Biochemist: Which surface of the target does the binder cover? The target is a tRNA-uridine aminocarboxypropyltransferase from Halobacteriovorax, and the binder is a 64-residue miniprotein.

Target sequence: MSREYCPKCEKALGGCICKYATEVANDSFITILRHPSEIKNIKGTAGILKLSLQRIRLIDSEIFEKDDVLLKDFENILIYPSESSCELTQMNFSKNKSYNFIFIDGTWKKAFKIFQLNSFLSEIPCIHLELERVSSYSKIRKQREGGFSTLEAVTEVLSFVDNTPLENLENNFKSFINDLSKFTDS

Starting binder: HMSKAEQLRQLDREEGQAYRNARFVFKYQVNILGEDYEDALQDLIDINAGIYADYQAKIEAVLQ

Here is the predicted structure of the unmutated complex.
């Protein structure tokens, strides 16, 4: 076995995620700023989103170019729990506007560092999420990784803002979690 | 065009905002996401130390 990587998802063949992808025609654009240490994380969900959503960008760095992240003619909104953020359900979204929702993929220490290193992120509107349901992702995460996955955050925003059908993606995510729980139970 | 004094005042405001943001995220991790308090507190301590170091370096750069 000399081949190590899937040509489509770029994961090692034993960790290939292509079977969890499903086409989603999302109206709102999704931009994911992924900390480089997350690229090889087998529990990471940003790859499934990248393979599934039609209107998505996944950018790997700690320092980002403003023009690579912000989309002209879009309302650019950061999804991050900053002091200035408003909770998602308190926001009103216009059907006449195009949105670019920006997420940071990493542990909260790594996400905070990305927020601090990229000052333009503090200059755009900011929304945080408050989910009271037990996350499916919690089955596989370590105790020190609080919260919900990037996939869950993105689907929550798309569900609230858009009428995008998400049922197939959510079912595939449950399969991903189930498969990972078997792998990580030792 | 900003004087050194103005640059230092701006850095002080930015540093203060960074500590406030870190405290807000800490409360979010514990109160909304249910992270273990001691684990989240250690992460906050590490973050605040990083903020301090980053702004000390920026202050030194202005003063050169």
């Amino acid at each position: 076995m000399s081949r190590e990587y899937c040509p489509k998802c770029e994961k090692a063949l034993g960790g290939c995620i292509c079977k969890y992808a499903t086409e989603v025609a999302n109206d709102s654009f999704i931009t994911i700023l992924r900390h480089p240490s997350e690229i090889k994380n087998i529990k990471g969900t940003a790859g499934i989103l990248k393979l599934s959503l039609q209107r998505i960008r996944l950018i790997d760095s700690e320092i980002f170019e403003k023009d690579d992240v912000l989309l002209k003619d879009f309302e650019n909104i950061l999804i991050y729990p900053s002091e200035s953020s408003c909770e998602l359900t308190q926001m009103n979204f216009s059907k006449n506007k195009s949105y670019n929702f920006i997420f940071i993929d990493g542990t909260w220490k790594k996400a905070f560092k990305i927020f601090q290193l990229n000052s333009f992120l503090s200059e755009i509107p900011c929304i945080h999420l408050e989910l009271e349901r037990v996350s499916s992702y919690s089955k596989i995460r370590k105790q020190r990784e609080g919260g919900f996955s990037t996939l869950e955050a993105v689907t929550e925003v798309l569900s609230f803002v858009d009428n995008t059908p998400l049922e197939n993606l959510e079912n595939n995510f449950k399969s991903f979690i189930n498969d990972l729980s078997k792998f990580t139970d030792s | 065009h900003m004087s050194k004094a103005e640059q230092l005042r701006q850095l002080d405001r930015e540093e203060g905002q960074a500590y406030r943001n870190a405290r807000f995220v800490f409360k979010y991790q514990v109160n909304i996401l249910g992270e273990d308090y001691e684990d989240a507190l250690q992460d906050l301590i590490d973050i605040n130390a990083g903020i301090y170091a980053d702004y000390q370096a920026k202050i030194e750069a202005v003063l050169q």

Structural biologist: It covers a helical stretch bearing Trp108, Lys109 and Phe112, plus the loops around Pro81, Leu129 and Gly147. Binder helix 1 spans the patch, and helix 2 lies against the helical stretch. All structures and binding effects here are computed, with nothing measured in an assay.

Biochemist: Each variant is compared with the parent sequence, the best design so far. What does Tyr28 to Val do in binder helix 1?

Structural biologist: Tyr28 rests against the target's Pro81, His128 and Leu129, and hydrogen-bonds to the Leu129 backbone. The variant is far less likely to bind, by the model. No reliable pose emerges, probably because valine is too short to reach these loops and has no hydroxyl.

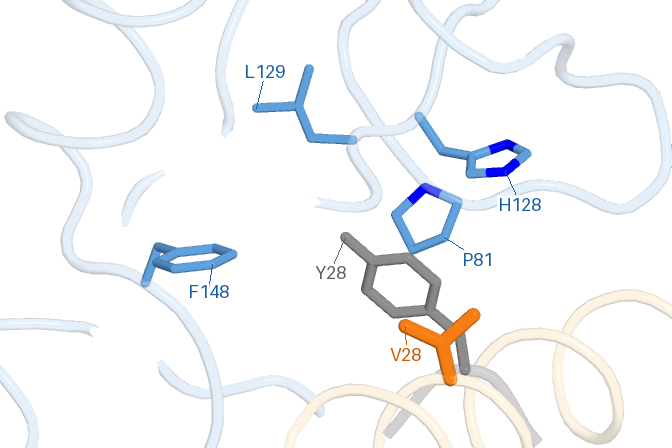
Tyr28 to Val near Pro81, His128 and Leu129, with the old side chain gray, the new one orange and target residues blue. These views use one predicted model apiece and draw its polar contacts as dashes; a bond that most other predictions lack is treated as absent in the text.

Biochemist: And Gln29 to Phe, next door?

Structural biologist: Gln29 lies against the target's Trp108. Predicted affinity decreases sharply, and the model cannot place the binder with confidence. Pairing two aromatics sounds attractive, but a rigid ring may not fit here.

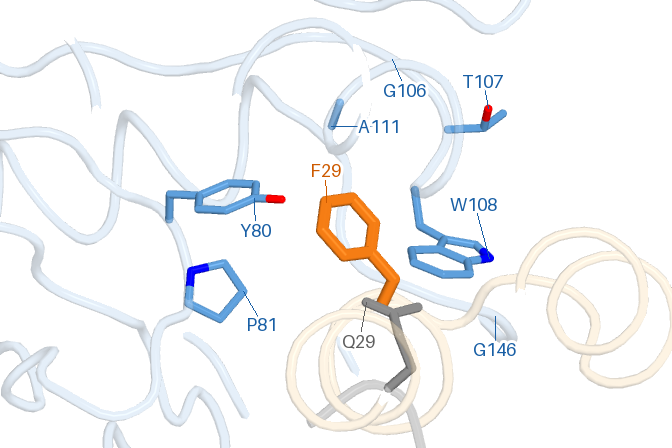
Gln29 to Phe, with target residues including Tyr80, Pro81 and Trp108.

Biochemist: What about Phe24 to Arg?

Structural biologist: Phe24, in helix 1, covers the target's Pro81, Ser82 and Glu83. The variant is predicted to bind worse. Arginine touches Glu83 and hydrogen-bonds to its backbone but leaves the other two, suggesting that broad coverage by a ring is worth more than that bond.

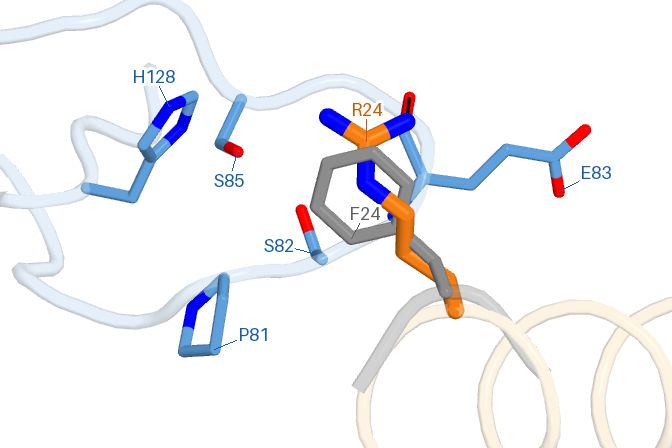
Phe24 to Arg beside the target's Pro81, Ser82 and Glu83.

Biochemist: How does Tyr28 to Leu fare?

Structural biologist: It replaces the same ring and hydrogen bond at the target's Pro81, His128 and Leu129, and is predicted to be very harmful. Again there is no trustworthy pose. Hydrophobicity alone seems insufficient, though these variants cannot separate the ring's contribution from the hydroxyl's.

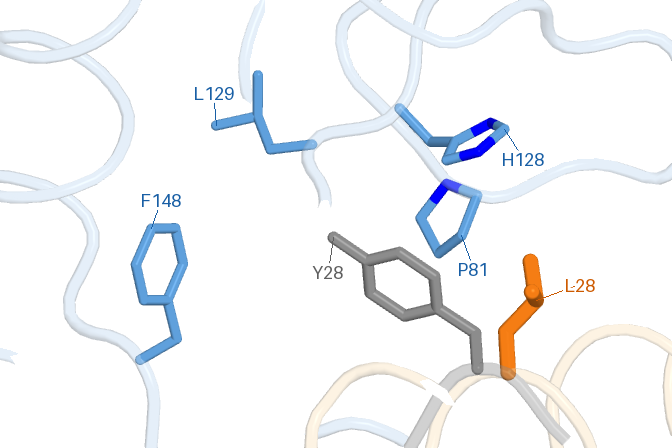
Tyr28 to Leu near the target's Pro81, His128 and Leu129.

Biochemist: What happens with Ala22 to Val?

Structural biologist: Ala22, in helix 1, sits against the target's Phe112. Predicted affinity decreases. Valine keeps that contact and adds Trp108, so the contacts don't explain the loss. Crowding is possible, as is valine's weaker preference for helices.

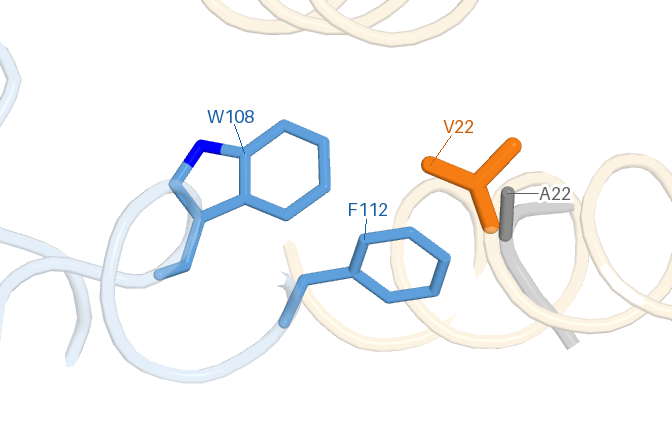
Ala22 to Val beside the target's Trp108 and Phe112.

Biochemist: And Leu33 to Ser, toward the end of helix 1?

Structural biologist: Leu33 leans on the target's Gly146, Gly147 and Phe148. By the model, this variant is less likely to bind. Serine makes no lasting contact, and although binder Phe26 now meets Trp108, binder Asp39 loses its salt bridge to Arg144. The loop probably needs a larger side chain against it.

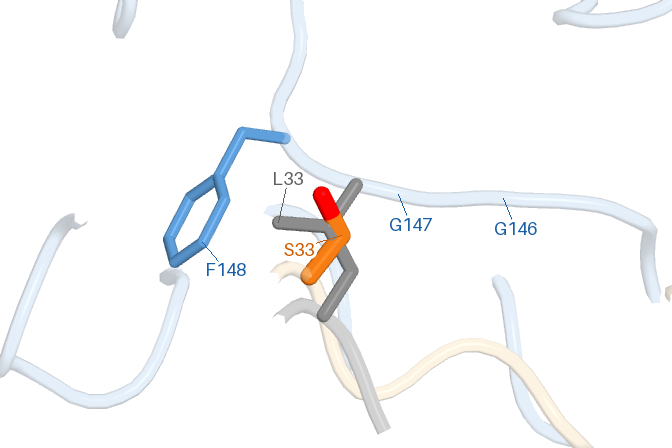
Leu33 to Ser near the target's Gly146, Gly147 and Phe148.

Biochemist: What does Gln29 to Asn do?

Structural biologist: This shortens the side chain that meets the target's Trp108. Predicted affinity is essentially unchanged. Asparagine still reaches the tryptophan, so a smaller polar group apparently serves as well.

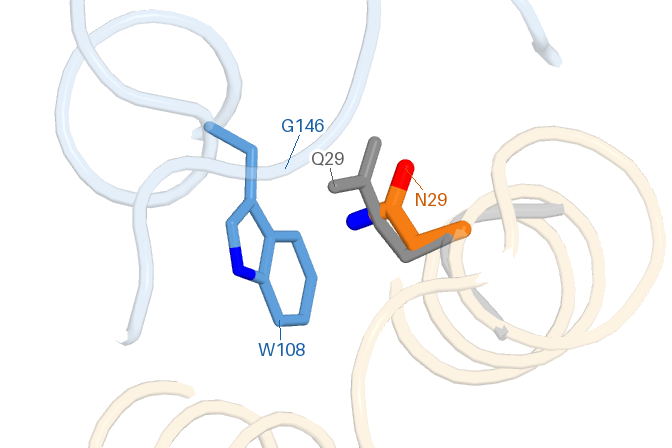
Gln29 to Asn near the target's Trp108 and Gly146.

Biochemist: And Leu33 to His?

Structural biologist: The leucine on the target's Gly146, Gly147 and Phe148 gives way to a polar ring. The mutation is predicted to be harmless, with no clear gain. Histidine touches Gly147 and Phe148 and hydrogen-bonds to the Phe148 backbone. Elsewhere, contacts with Trp108 are gained and salt bridges to Arg144 lost. Taken with serine, this suggests that size matters more here than strict hydrophobicity.

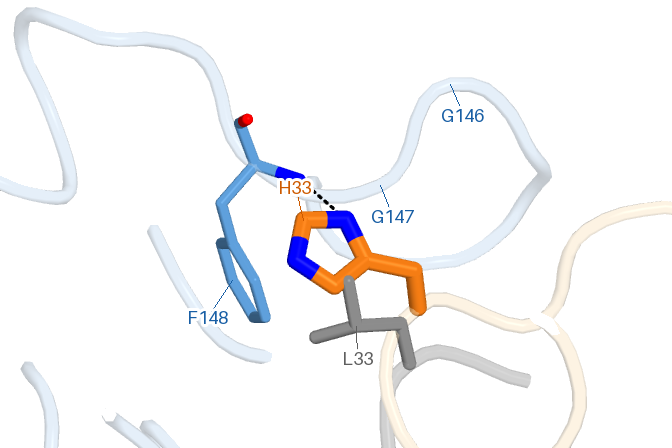
Leu33 to His near the target's Gly146, Gly147 and Phe148.

Biochemist: What about Arg20 to Gly?

Structural biologist: Arg20, in helix 1, forms a salt bridge with the target's Glu83. The variant is predicted to bind about as well as the parent sequence. Glycine only grazes Glu83, and binder Gln17 loses its hydrogen bond there too. Perhaps these bonds add little because water competes for the same groups.

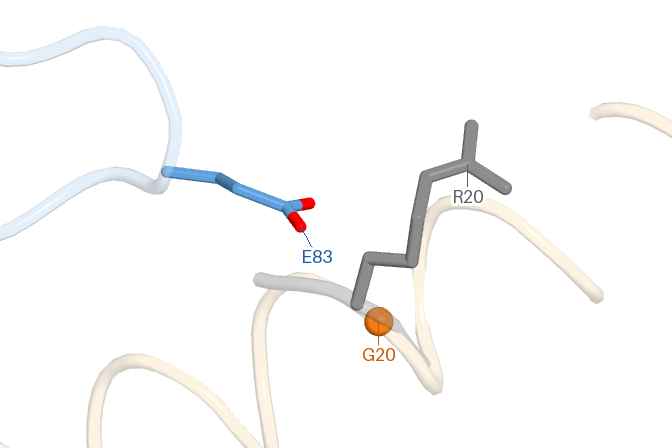
Arg20 to Gly beside the target's Glu83.

Biochemist: How does Asn21 to Asp turn out?

Structural biologist: Asn21, also in helix 1, hydrogen-bonds to the backbone of the target's Glu83 and touches Phe112 and Phe115. Predicted affinity increases, and this variant becomes the parent sequence. Aspartate stays against Phe112 and hydrogen-bonds to Gln116, while binder Asp54 gains a salt bridge with Lys113. Those gains may outweigh placing a negative charge near Glu83 and losing the binder's Gln17 bond to Glu83 and Asp43 bridge to Arg144.

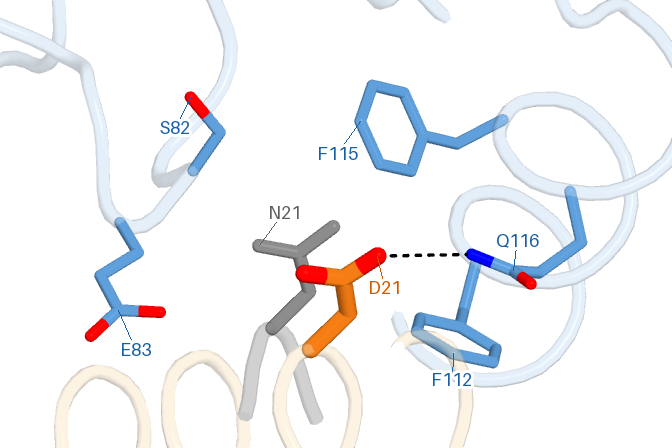
Asn21 to Asp, with target residues including Glu83, Phe112, Phe115 and Gln116.

Biochemist: Then what does Asp54 to Asn do in helix 2?

Structural biologist: Asp54 holds that salt bridge with the target's Lys113. Neutralizing it is predicted to be harmful. Asparagine finds no stable partner, and binder Asp21 loses its bond to Gln116. Since the two side chains are so alike in shape, the charge is probably what counts.

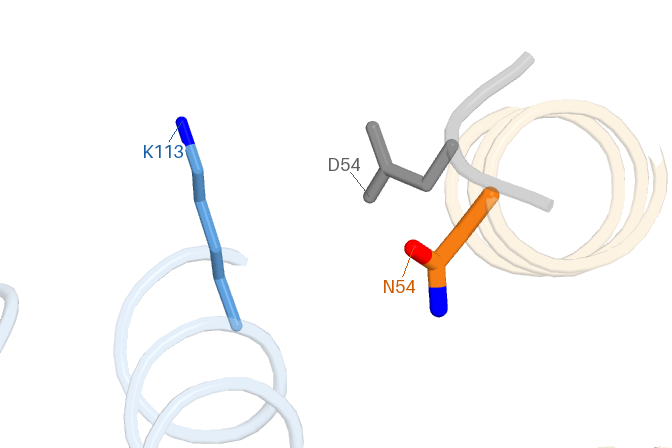
Asp54 to Asn near the target's Lys113.

Biochemist: And Asp43 to Gln, in the same helix?

Structural biologist: In the current parent sequence, Asp43 touches and hydrogen-bonds to the target's Trp108 and forms a salt bridge with Lys109. The model makes this variant less likely to bind. Glutamine keeps the tryptophan interactions but loses the lysine, which points to the value of a negative charge here.

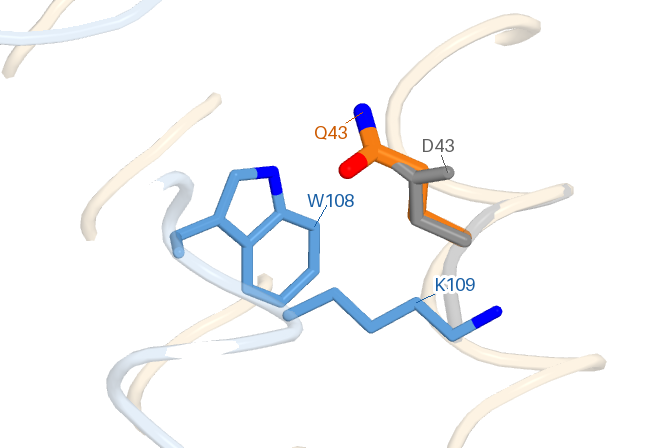
Asp43 to Gln beside the target's Trp108 and Lys109.

Biochemist: What about Gln29 to Arg?

Structural biologist: Gln29 again starts out against the target's Trp108. The variant is predicted to bind better and takes over as the parent sequence, keeping Asp21. Arginine stays on Trp108, which binder Tyr28 and Leu33 now also touch, while binder Asp43 lets go of it. A flexible, positively charged side chain may settle against the indole ring where phenylalanine cannot, although the gain could also come from the rearranged neighbors.

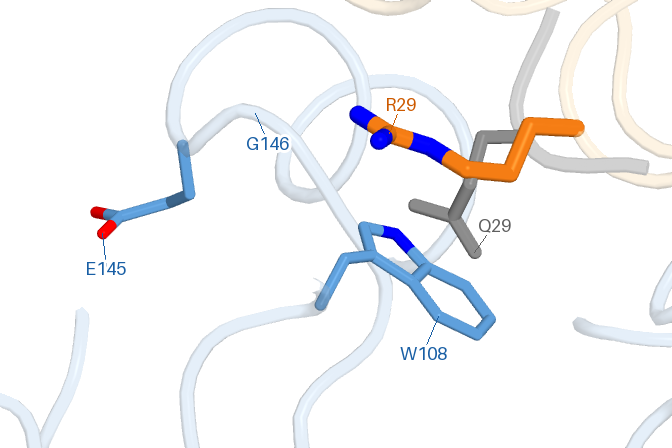
Gln29 to Arg near the target's Trp108, Glu145 and Gly146.

Biochemist: And Asp43 to Arg?

Structural biologist: Asp43 now contacts just the target's Lys109, keeping their salt bridge. Predicted affinity decreases steeply, and no dependable pose is found. Arginine would put a bulky positive group beside the lysine, plausibly turning attraction into repulsion, which fits the milder penalty for neutral glutamine.

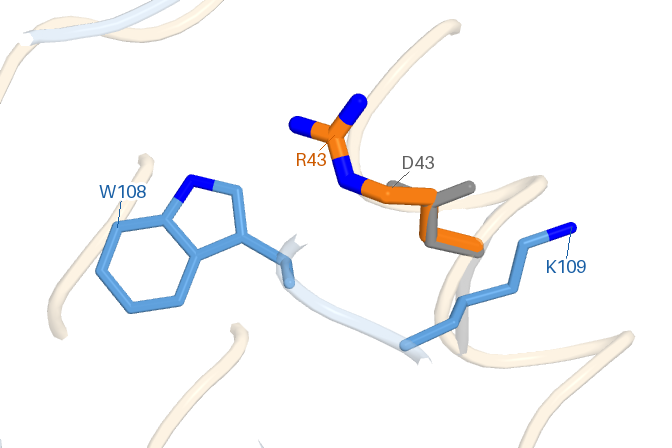
Asp43 to Arg, laid onto the parent sequence's pose, near the target's Trp108 and Lys109.

Biochemist: What does Ile47 to Met do?

Structural biologist: Ile47, in helix 2, nestles against the target's Lys109 and Phe112. The mutation is predicted to be helpful and joins Asp21 and Arg29 in the parent sequence. Methionine touches the same residues, so the contacts alone don't account for it. Its unbranched chain may adapt better to the ring and the lysine's hydrocarbon stem.

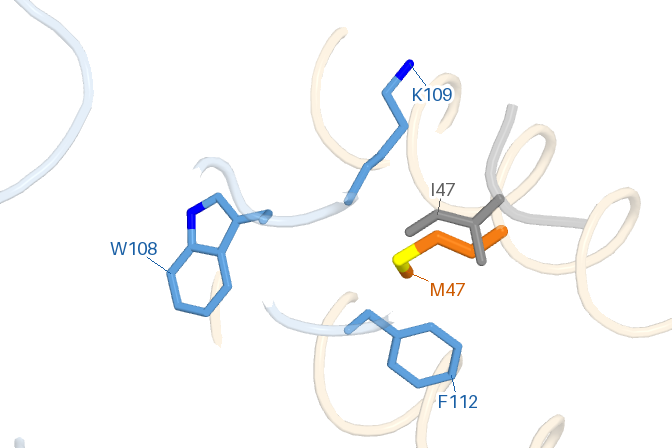
Ile47 to Met near the target's Trp108, Lys109 and Phe112.

Biochemist: And Ile51 to Lys, one helical turn along?

Structural biologist: Ile51 also sits on the target's Phe112. This variant is predicted to bind much worse. Lysine holds no consistent contact and the binder shifts, with its Leu33 leaving Lys142 and Phe148 and its Asp43 losing the bridge to Lys109. Replacing a nonpolar contact with a charge seems to unsettle the whole interface.

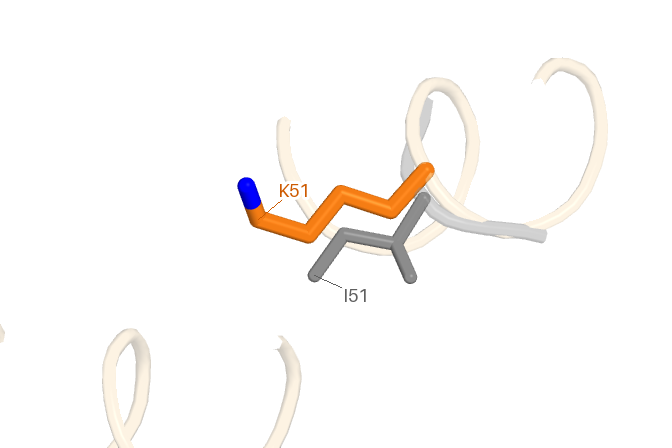
Ile51 to Lys, with the earlier binder laid onto the new pose and no target residue near enough to draw.

Biochemist: Which design comes out best overall?

Structural biologist: The one carrying Asn21 to Asp, Gln29 to Arg and Ile47 to Met. It is predicted to bind far better than the starting design, with a confidently modelled interface.

Final binder: HMSKAEQLRQLDREEGQAYRDARFVFKYRVNILGEDYEDALQDLIDMNAGIYADYQAKIEAVLQ

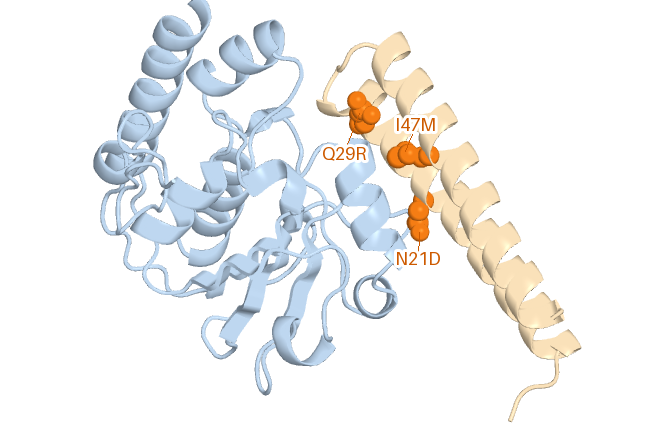
The final complex, with the target pale blue, the binder pale orange and side chains that differ from the start as orange spheres.

Biochemist: So what does this target want from a binder?

Structural biologist: On helix 1, the predictions favor aromatic coverage of the loops around the target's Pro81, from binder Tyr28 above all and also Phe24. They favor arginine at binder position 29 against Trp108, and a side chain as large as leucine or histidine at 33 against Phe148. Around the target's Phe112, they prefer alanine at 22, methionine at 47 and nonpolar isoleucine at 51.

They also favor aspartates at binder positions 43 and 54, facing the target's Lys109 and Lys113. Aspartate is preferred to asparagine at 21, though less explicably, since its Gln116 bond is absent from the final model. Binder Arg20 appears dispensable.

The changes to avoid, by the model, are aliphatic replacements for Tyr28, phenylalanine at 29, valine at 22, serine at 33, loss of the negative charge at 43 or 54, and positive charge at 24, 43 or 51.